Q: The target is N-acetylmuramoyl-L-alanine amidase from Gammaproteobacteria, with this sequence: MNEIIIHCADVPNGRGDTVEDINRWHRERGFTRDMSIAPEFNQDLQSIGYHYVIEVTGIIQSGRPLTESGAHVSGHNFNTVGICLIGRDQFTPDQWQSLRQLILDLRALLPAYTSVKGHREYNNNKTCPGFDVRTYAAQDYFPEAAHILKIT
The binder starts as this 72-residue chain: MALLSYNEKRLDSLIKWLVAFNKNVKSYEIEKLSEDIWRVTFTFKDGSVREYEIQKYPNGKSGIGYRIIKQR

Modelled complex:
Amino acid sequence: MNEIIIHCADVPNGRGDTVEDINRWHRERGFTRDMSIAPEFNQDLQSIGYHYVIEVTGIIQSGRPLTESGAHVSGHNFNTVGICLIGRDQFTPDQWQSLRQLILDLRALLPAYTSVKGHREYNNNKTCPGFDVRTYAAQDYFPEAAHILKIT
Amino acid sequence: MALLSYNEKRLDSLIKWLVAFNKNVKSYEIEKLSEDIWRVTFTFKDGSVREYEIQKYPNGKSGIGYRIIKQR
Repeated sequence: MNEIIIHCADVPNGRGDTVEDINRWHRERGFTRDMSIAPEFNQDLQSIGYHYVIEVTGIIQSGRPLTESGAHVSGHNFNTVGICLIGRDQFTPDQWQSLRQLILDLRALLPAYTSVKGHREYNNNKTCPGFDVRTYAAQDYFPEAAHILKIT
Repeated sequence: MALLSYNEKRLDSLIKWLVAFNKNVKSYEIEKLSEDIWRVTFTFKDGSVREYEIQKYPNGKSGIGYRIIKQR
């Protein structure tokens, strides 16, 4: 693995959708994991295409094991880690904290040249993940204020 | 044979993954805070500390996840 791709779920900002919701939506789209790779890893999540989902509370949920290719960018799933933020274009402070730390931890585990890119960098018709990942990465993985969702 | 519950297996697997993920973990401590929430404190070989909150969904729903709540 040598590439991290950031996604959003394209659901309303701050809505409490979960990794189970993502798995269900991916099942409805015809995605399946190869359960022979890691049969006990997230046994109930048999369709999810992402490796990680960051819920609005900042909780990081695992999807597919890192030993399995994702189903998150057509033509670019091989050797990539897919991370999905619940939301559209504004994410909670807890989500941003978790995303930054997950990226840093993954880059410490993966080759030093591992890139971090957004889904829309591979698909001109997409706005996902709702912010410019190149700018985000250049700012040491801190978001622009416009993309921070205030929680009351 | 002693069989772990589904959630105990998932908790154990997540902690093992986090130990490998965090390189140089010297020790860790697990504190169960509720039926669905644990605090796991990693002490690293250099003496630094990272504290995780691990949470599962209640009532048998899928999902066990984590976040970092403290680093020094």
Every structure and every verdict on binding here is a computer prediction, with no experiment behind it. The first design makes one change, Arg10Ile, in the binder's first helix. A long, positively charged side chain becomes a greasy one. What happens?

A: The change is predicted to be tolerated: the design ranks level with the start, which stays the best design so far. Binder Arg10 hydrogen-bonds to target Asn42, and Ile10 makes no steady contact in its place. Elsewhere, binder Lys23 now packs against Leu109, while binder Arg67 loses its hydrogen bond to the backbone of Thr57. The bond to Asn42 is apparently dispensable.

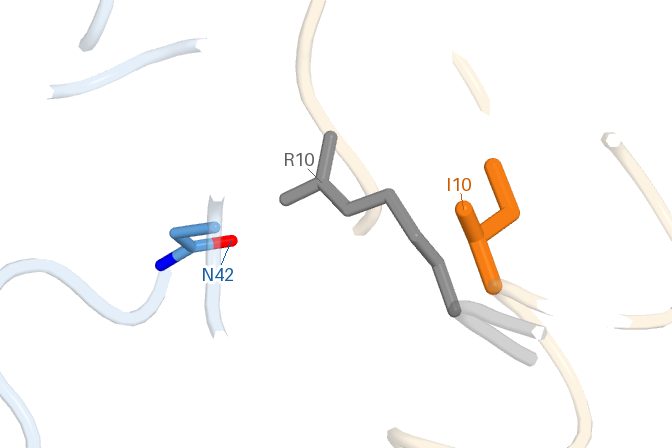
Close-up of Arg10Ile, with the old side chain in gray, the new one in orange and target Asn42 in blue. Only one of the repeated predictions is pictured each time, with dashes for its possible hydrogen bonds; a bond that most other predictions lack is treated as absent in the text.

Q: The next design returns to the starting sequence and makes Ile64Ser, in the binder's last strand. A branched, greasy side chain gives way to a small polar one. How does it fare?

A: Predicted affinity is far lower, and the change is dropped. The model no longer settles on a dependable placement for the binder. Ile64's one listed contact is a hydrogen bond from its own backbone to target Gln61, which serine's backbone could also make in principle. The contacts therefore don't explain the loss; perhaps the strand itself needs a greasy side chain here.

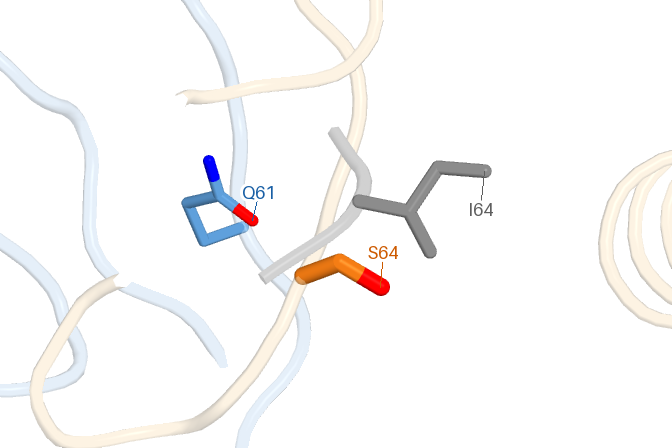
Close-up of Ile64Ser, laid onto the earlier design's pose, with target Gln61.

Q: Now two changes together on the best design so far, Tyr57Trp/Tyr66Phe. Position 57 is in a loop and 66 is in the last strand. Does swapping one aromatic for another matter?

A: Together they are predicted to be severely damaging, and neither is kept. In the best design so far, binder Tyr57 packs on Thr18 and Glu20 and hydrogen-bonds to Glu55, while Tyr66 pairs backbone to backbone with Ile60 and packs on it. The pair leaves no trustworthy interface. Tryptophan's extra bulk may not fit where Tyr57 sits, but the two changes were not tried apart, so the blame can't be assigned.

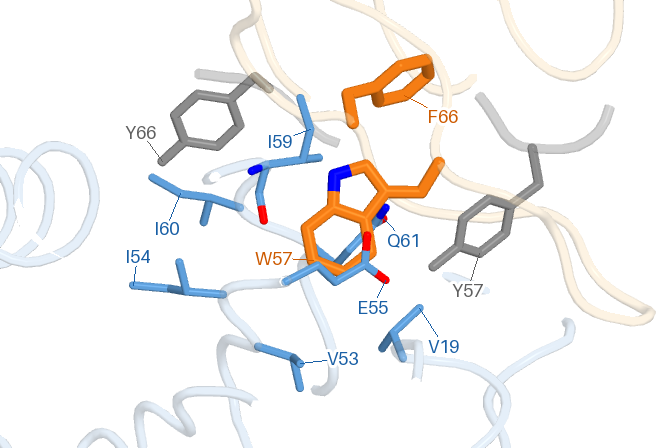
Close-up of Tyr57Trp/Tyr66Phe, laid onto the earlier design's pose, with target residues including Glu55, Ile59 and Ile60.

Q: Another pair on the same background: Tyr52Val/Lys61Glu. Tyr52 is in the third strand and Lys61 is in the loop before the last strand. What does the prediction say?

A: It is predicted to weaken binding greatly, so both residues revert. Neither does much at the interface beforehand: Tyr52 grazes target Asp105, and Lys61 comes only lightly near Glu20. With both changed, the binder's position can't be predicted with confidence. One possible factor is charge, since Glu61 would put a negative group near the negative Glu20, but the loss of Tyr52 could matter as much.

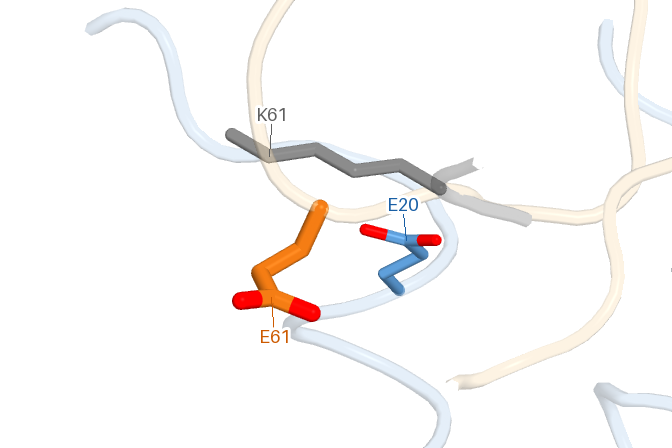
Close-up of Lys61Glu, from the paired design, laid onto the earlier design's pose, with target Glu20.

Q: What about position 61 alone, as Lys61Tyr? That trades a flexible positive chain for an aromatic ring.

A: Predicted affinity drops steeply, and lysine stays. The computed complex loses its reliable arrangement. Lys61 has only a slight contact with target Glu20 to lose, so the contact list accounts for little of this. Losing a positive charge beside an acidic residue may contribute.

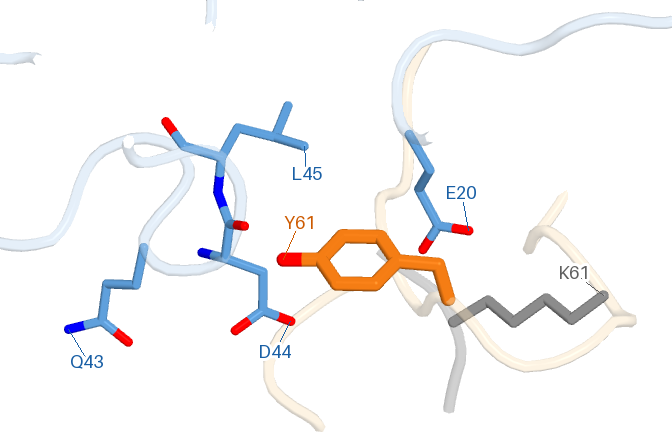
Close-up of Lys61Tyr, laid onto the earlier design's pose, with target Glu20, Gln43, Asp44 and Leu45.

Q: Leu18Ile is next, in the first helix of the best design so far. The two side chains have the same atoms, branched differently. Is that noticeable?

A: Very much so: the change is predicted to be strongly damaging and is not carried forward. Leu18 has no steady contact with the target, yet with isoleucine there the model finds no convincing way to dock the binder. The interface offers no explanation. Perhaps Leu18 supports the binder's own fold, where side-chain shape could count.

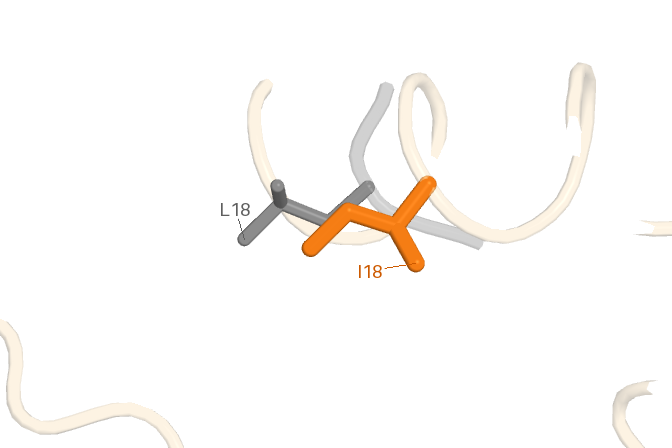
Close-up of Leu18Ile, laid onto the earlier design's pose, with no target residue close enough to be drawn.

Q: Next comes Gly65Phe in the last strand, replacing the smallest residue with a large aromatic one. What is the result?

A: Binding is predicted to be much weaker, and glycine is retained. Gly65 hydrogen-bonds through its backbone to target Gln61. With phenylalanine, no interface is predicted with any certainty. The likely problem is size: a big ring is added where there was no side chain at all.

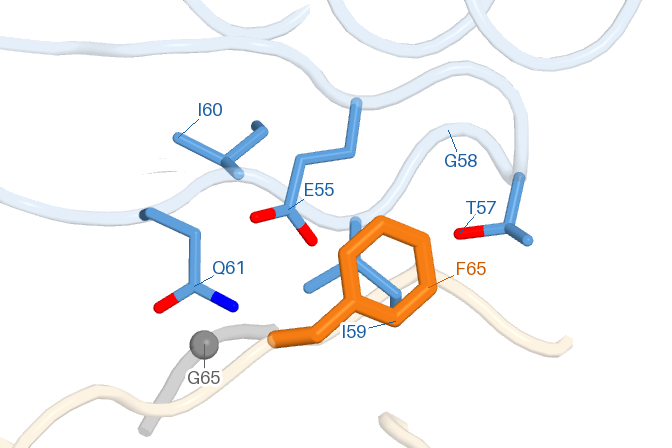
Close-up of Gly65Phe, laid onto the earlier design's pose, with target residues including Thr57, Ile59 and Gln61.

Q: Ile68Leu also falls in the last strand. It is another small reshaping of a greasy side chain, on the best design so far. Does it change the ranking?

A: Hardly: the change is predicted to be tolerated, with affinity about the same, so the best design keeps its isoleucine. Leu68 repeats what Ile68 does, a backbone hydrogen bond to target Gln97 and packing on Gln101. Binder Gln71 loses its hydrogen bond to Gln101, at no clear cost. The two side chains are similar in size and greasiness, which probably explains the tie.

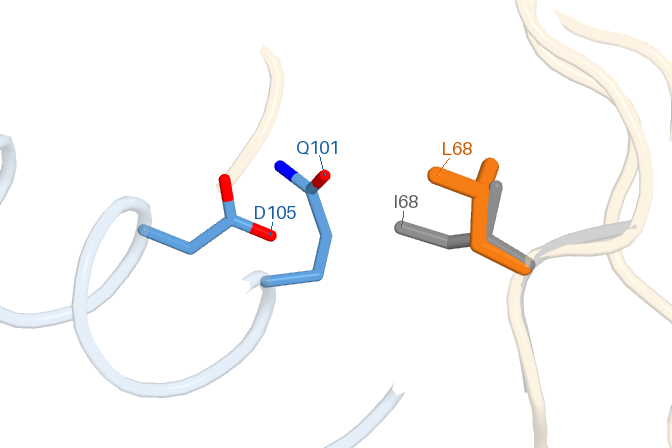
Close-up of Ile68Leu, with target Gln101 and Asp105.

Q: Position 61 again, this time Lys61Met. Methionine is also long and flexible but carries no charge. What follows?

A: The change is predicted to be heavily damaging, and lysine remains. Once more the light touch on target Glu20 is all that is visibly at stake, and once more the predicted docking falls apart. Methionine keeps much of lysine's length, so the missing positive charge is a reasonable suspect, though so faint a contact hardly explains so large an effect.

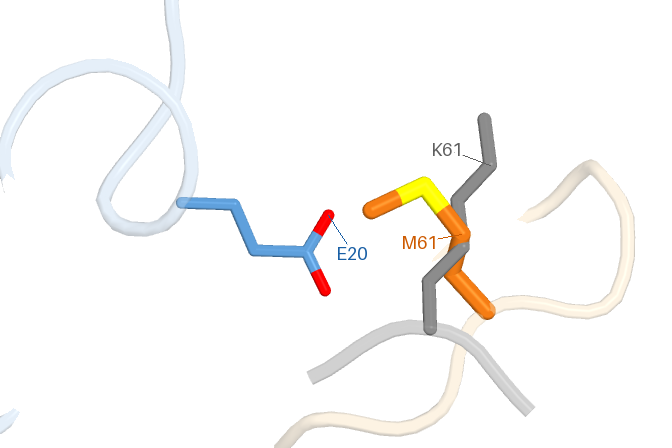
Close-up of Lys61Met, laid onto the earlier design's pose, with target Glu20.

Q: Next, a pair: Tyr6Lys/Lys23Met. Tyr6 lies in the first helix and Lys23 in the loop after it. How do they do together?

A: Predicted affinity is lower, though this time the binder keeps a defined place on the target. Neither change is adopted. Tyr6 packs on target Asp44 and hydrogen-bonds to it; Lys6 forms a salt bridge with it instead. Met23 gives up a faint contact with Leu109, and binder Tyr57 gains packing on Glu55. Losing the aromatic ring's packing may outweigh the new charge pairing, but the two changes can't be separated.

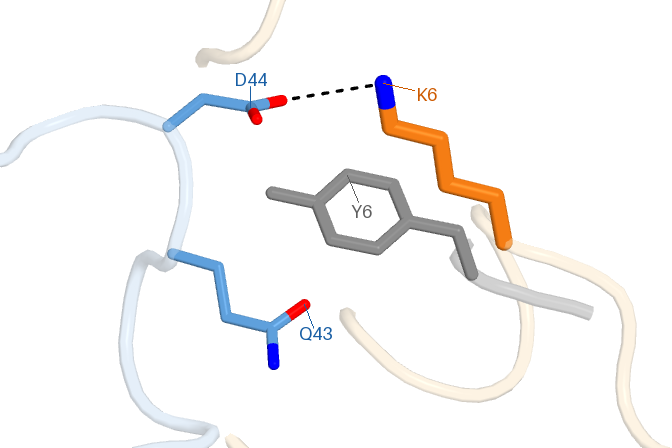
Close-up of Tyr6Lys, with target Gln43 and Asp44.

Q: Arg50Tyr sits in the third strand of the best design so far. A positive charge is exchanged for an aromatic ring. What is predicted?

A: A large loss of affinity, so arginine stays. Arg50 packs on target Gln101 and forms a salt bridge with Asp105. Tyrosine has no positive charge to offer Asp105, which probably matters, and the model gives no dependable pose for the variant.

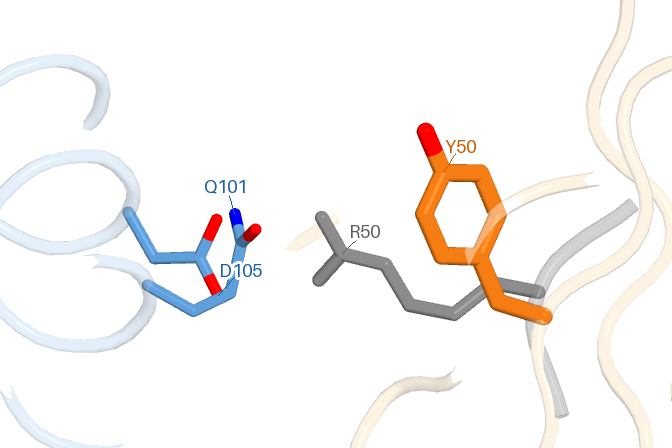
Close-up of Arg50Tyr, laid onto the earlier design's pose, with target Gln101 and Asp105.

Q: Phe21Leu comes next, near the end of the first helix. It swaps an aromatic ring for a smaller greasy side chain. Better or worse?

A: Better: the change is predicted to strengthen binding, and Phe21Leu is carried forward. Phe21 packs on target Leu102, Asp105, Leu106 and Leu109, whereas Leu21 keeps only Asp105 and Leu106. Binder Trp17 gains packing on the target's Ser62, while the binder's own Ser62 loses its hydrogen bond and packing with Asp44. The tally of contacts doesn't explain the gain; a smaller side chain may simply fit better.

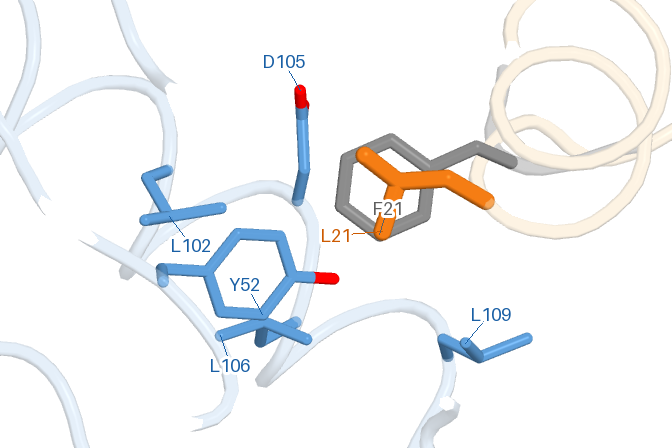
Close-up of Phe21Leu, with target Tyr52, Leu102, Asp105, Leu106 and Leu109.

Q: With Leu21 in place, Ser13Asn alters the first helix. Both side chains are polar, asparagine being larger. Does it help?

A: It neither helps nor hurts: the prediction is roughly unchanged, and serine stays. Ser13 only brushes target Glu40 and Phe41, while Asn13 makes a hydrogen bond to the backbone of Glu40. That bond seems to add little overall.

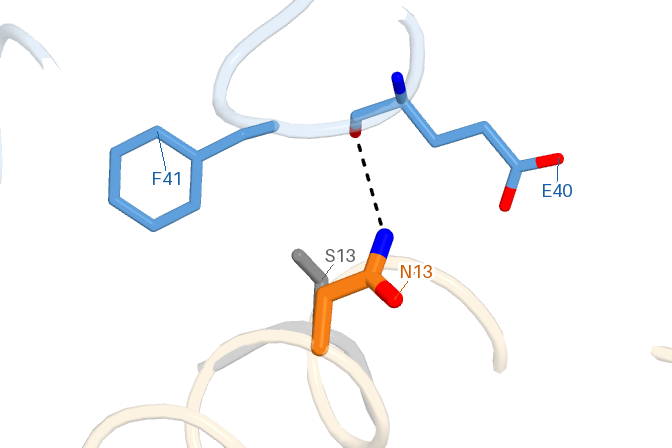
Close-up of Ser13Asn, with target Glu40 and Phe41.

Q: Trp17Glu, again on the design with Leu21, puts a negative, much smaller side chain in the first helix where a large aromatic one was. What does that do?

A: It is predicted to be advantageous, and Glu17 joins Leu21 in the best design so far. Trp17 packs on the target's Phe41, Tyr52 and Ser62. Glu17 still packs on Phe41 but exchanges the rest for a hydrogen bond to Ser62. A polar side chain may suit this serine better than a bulky ring does.

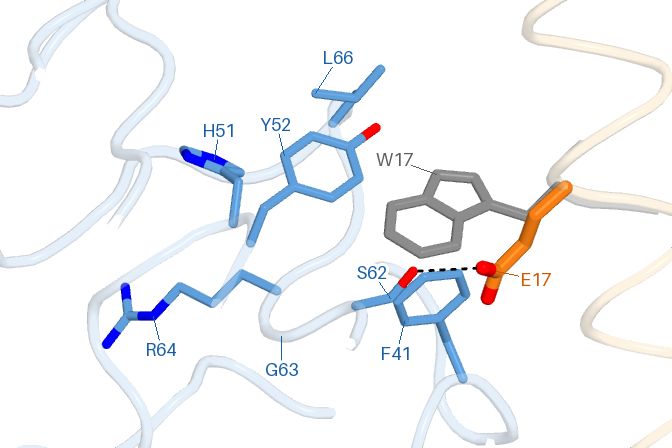
Close-up of Trp17Glu, with target residues including Phe41, Tyr52, Ser62 and Leu66.

Q: Now Arg67Gln in the last strand, on the design with Leu21 and Glu17. Glutamine is still polar, but shorter and uncharged. Is it enough?

A: The model says no: predicted affinity falls sharply, and arginine is kept. Arg67 hydrogen-bonds to the backbone of target Thr57, packs on Ile59 and forms a salt bridge with Asp94. Glutamine can still hydrogen-bond but can't supply the charge for Asp94, a plausible reason why the predicted interface no longer holds.

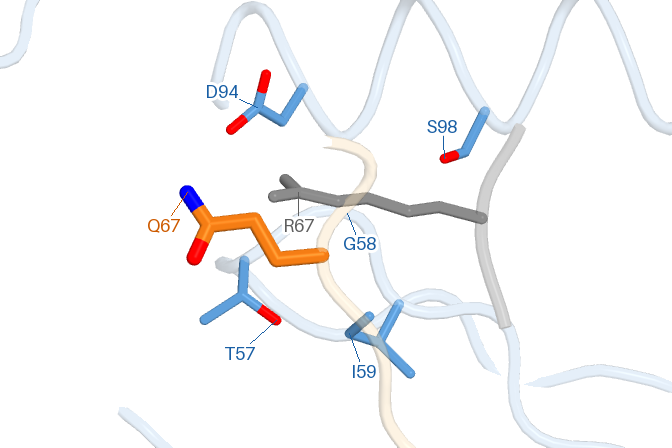
Close-up of Arg67Gln, laid onto the earlier design's pose, with target Thr57, Gly58, Ile59, Asp94 and Ser98.

Q: Arg10Ile returns, now paired with Asn24Asp in the loop after the first helix, on the same background. What changes?

A: Predicted affinity increases, and both changes are carried forward. In this background Arg10 has no steady contact to lose, and Ile10 lightly touches target Glu40 and Gln43. Residue 24 has no steady contact before or after. Nearby, binder Tyr6 gains packing on Gln43, and binder Ser13 gains packing on Phe41 and a hydrogen bond to the backbone of Glu40, while Glu17 loses its bond to the target's Ser62. A greasy residue at 10 may let the helix sit closer, but the credit belongs to the pair.

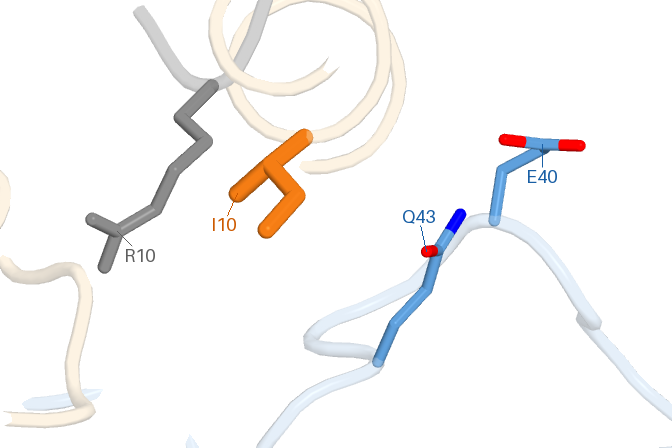
Close-up of Arg10Ile, from the paired design, with target Glu40 and Gln43.

Q: Lys61Tyr comes up again, on the design with Ile10, Glu17, Leu21 and Asp24. Does the new background alter the answer?

A: It doesn't: the change is again predicted to be strongly damaging, and Lys61 stays. The lysine only skims target Thr18 and Glu20, yet with tyrosine the placement is lost as before. Loss of positive charge near Glu20 remains a possible but incomplete explanation.

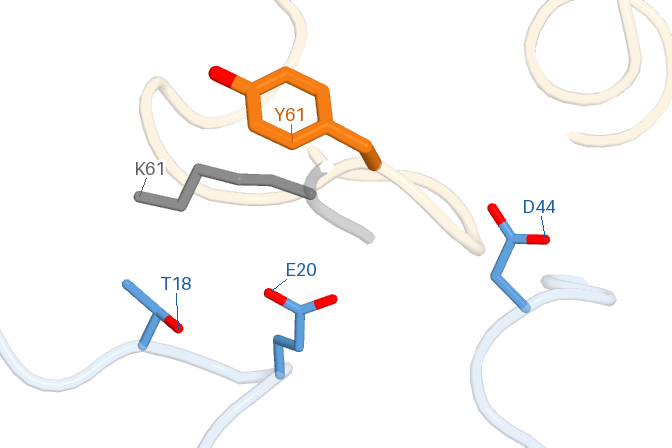
Close-up of Lys61Tyr on the later background, laid onto the earlier design's pose, with target Thr18, Glu20 and Asp44.

Q: Which design is the overall best, then?

A: The one with Arg10Ile/Trp17Glu/Phe21Leu/Asn24Asp, which is predicted to bind far better than the start: MALLSYNEKILDSLIKELVALNKDVKSYEIEKLSEDIWRVTFTFKDGSVREYEIQKYPNGKSGIGYRIIKQR

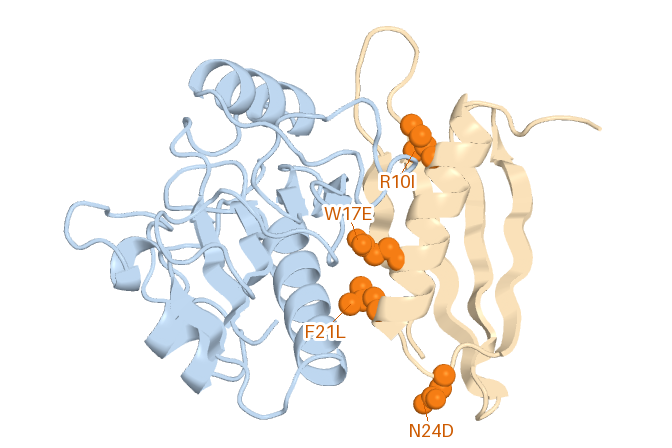
The whole final complex, with the target in pale blue, the binder in pale orange and the side chains that differ from the start as orange spheres.

Q: What does this target want from a binder?

A: The predictions favor a last strand left largely alone. Binder Ile64, Gly65 and Tyr66 hydrogen-bond through their backbones along target Ile60 to Ser62. Position 64 does badly with small, polar serine, and 65 with bulky phenylalanine. Position 68 accepts isoleucine or leucine.

Positive charge is favored at two places: Arg50, facing Asp105, and Arg67, beside Thr57 and Ile59. Neither tyrosine at 50 nor glutamine at 67 is an adequate stand-in. Lys61 is also best kept, since tyrosine and methionine each fail there, as does glutamate alongside Tyr52Val, though its contacts don't show why.

On the first helix, the predictions favor a modest greasy residue at 21, against Asp105 and Leu106, and glutamate at 17, which in the final design packs on Phe41, Pro65 and Leu66 and hydrogen-bonds to the backbone of Leu66. Isoleucine at 10 is neutral alone on the start and helpful alongside Asp24 later. Serine or asparagine serves at 13, near Glu40. Leu18 is worth keeping even without target contacts.

Aromatic Tyr6, by Gln43 and Asp44, and Tyr57, by Thr18 and Glu55, look worth preserving, but more tentatively, because each was changed only together with another residue. The broader caution is against judging a position by its contact count: some of the largest predicted losses come from residues that scarcely meet the target.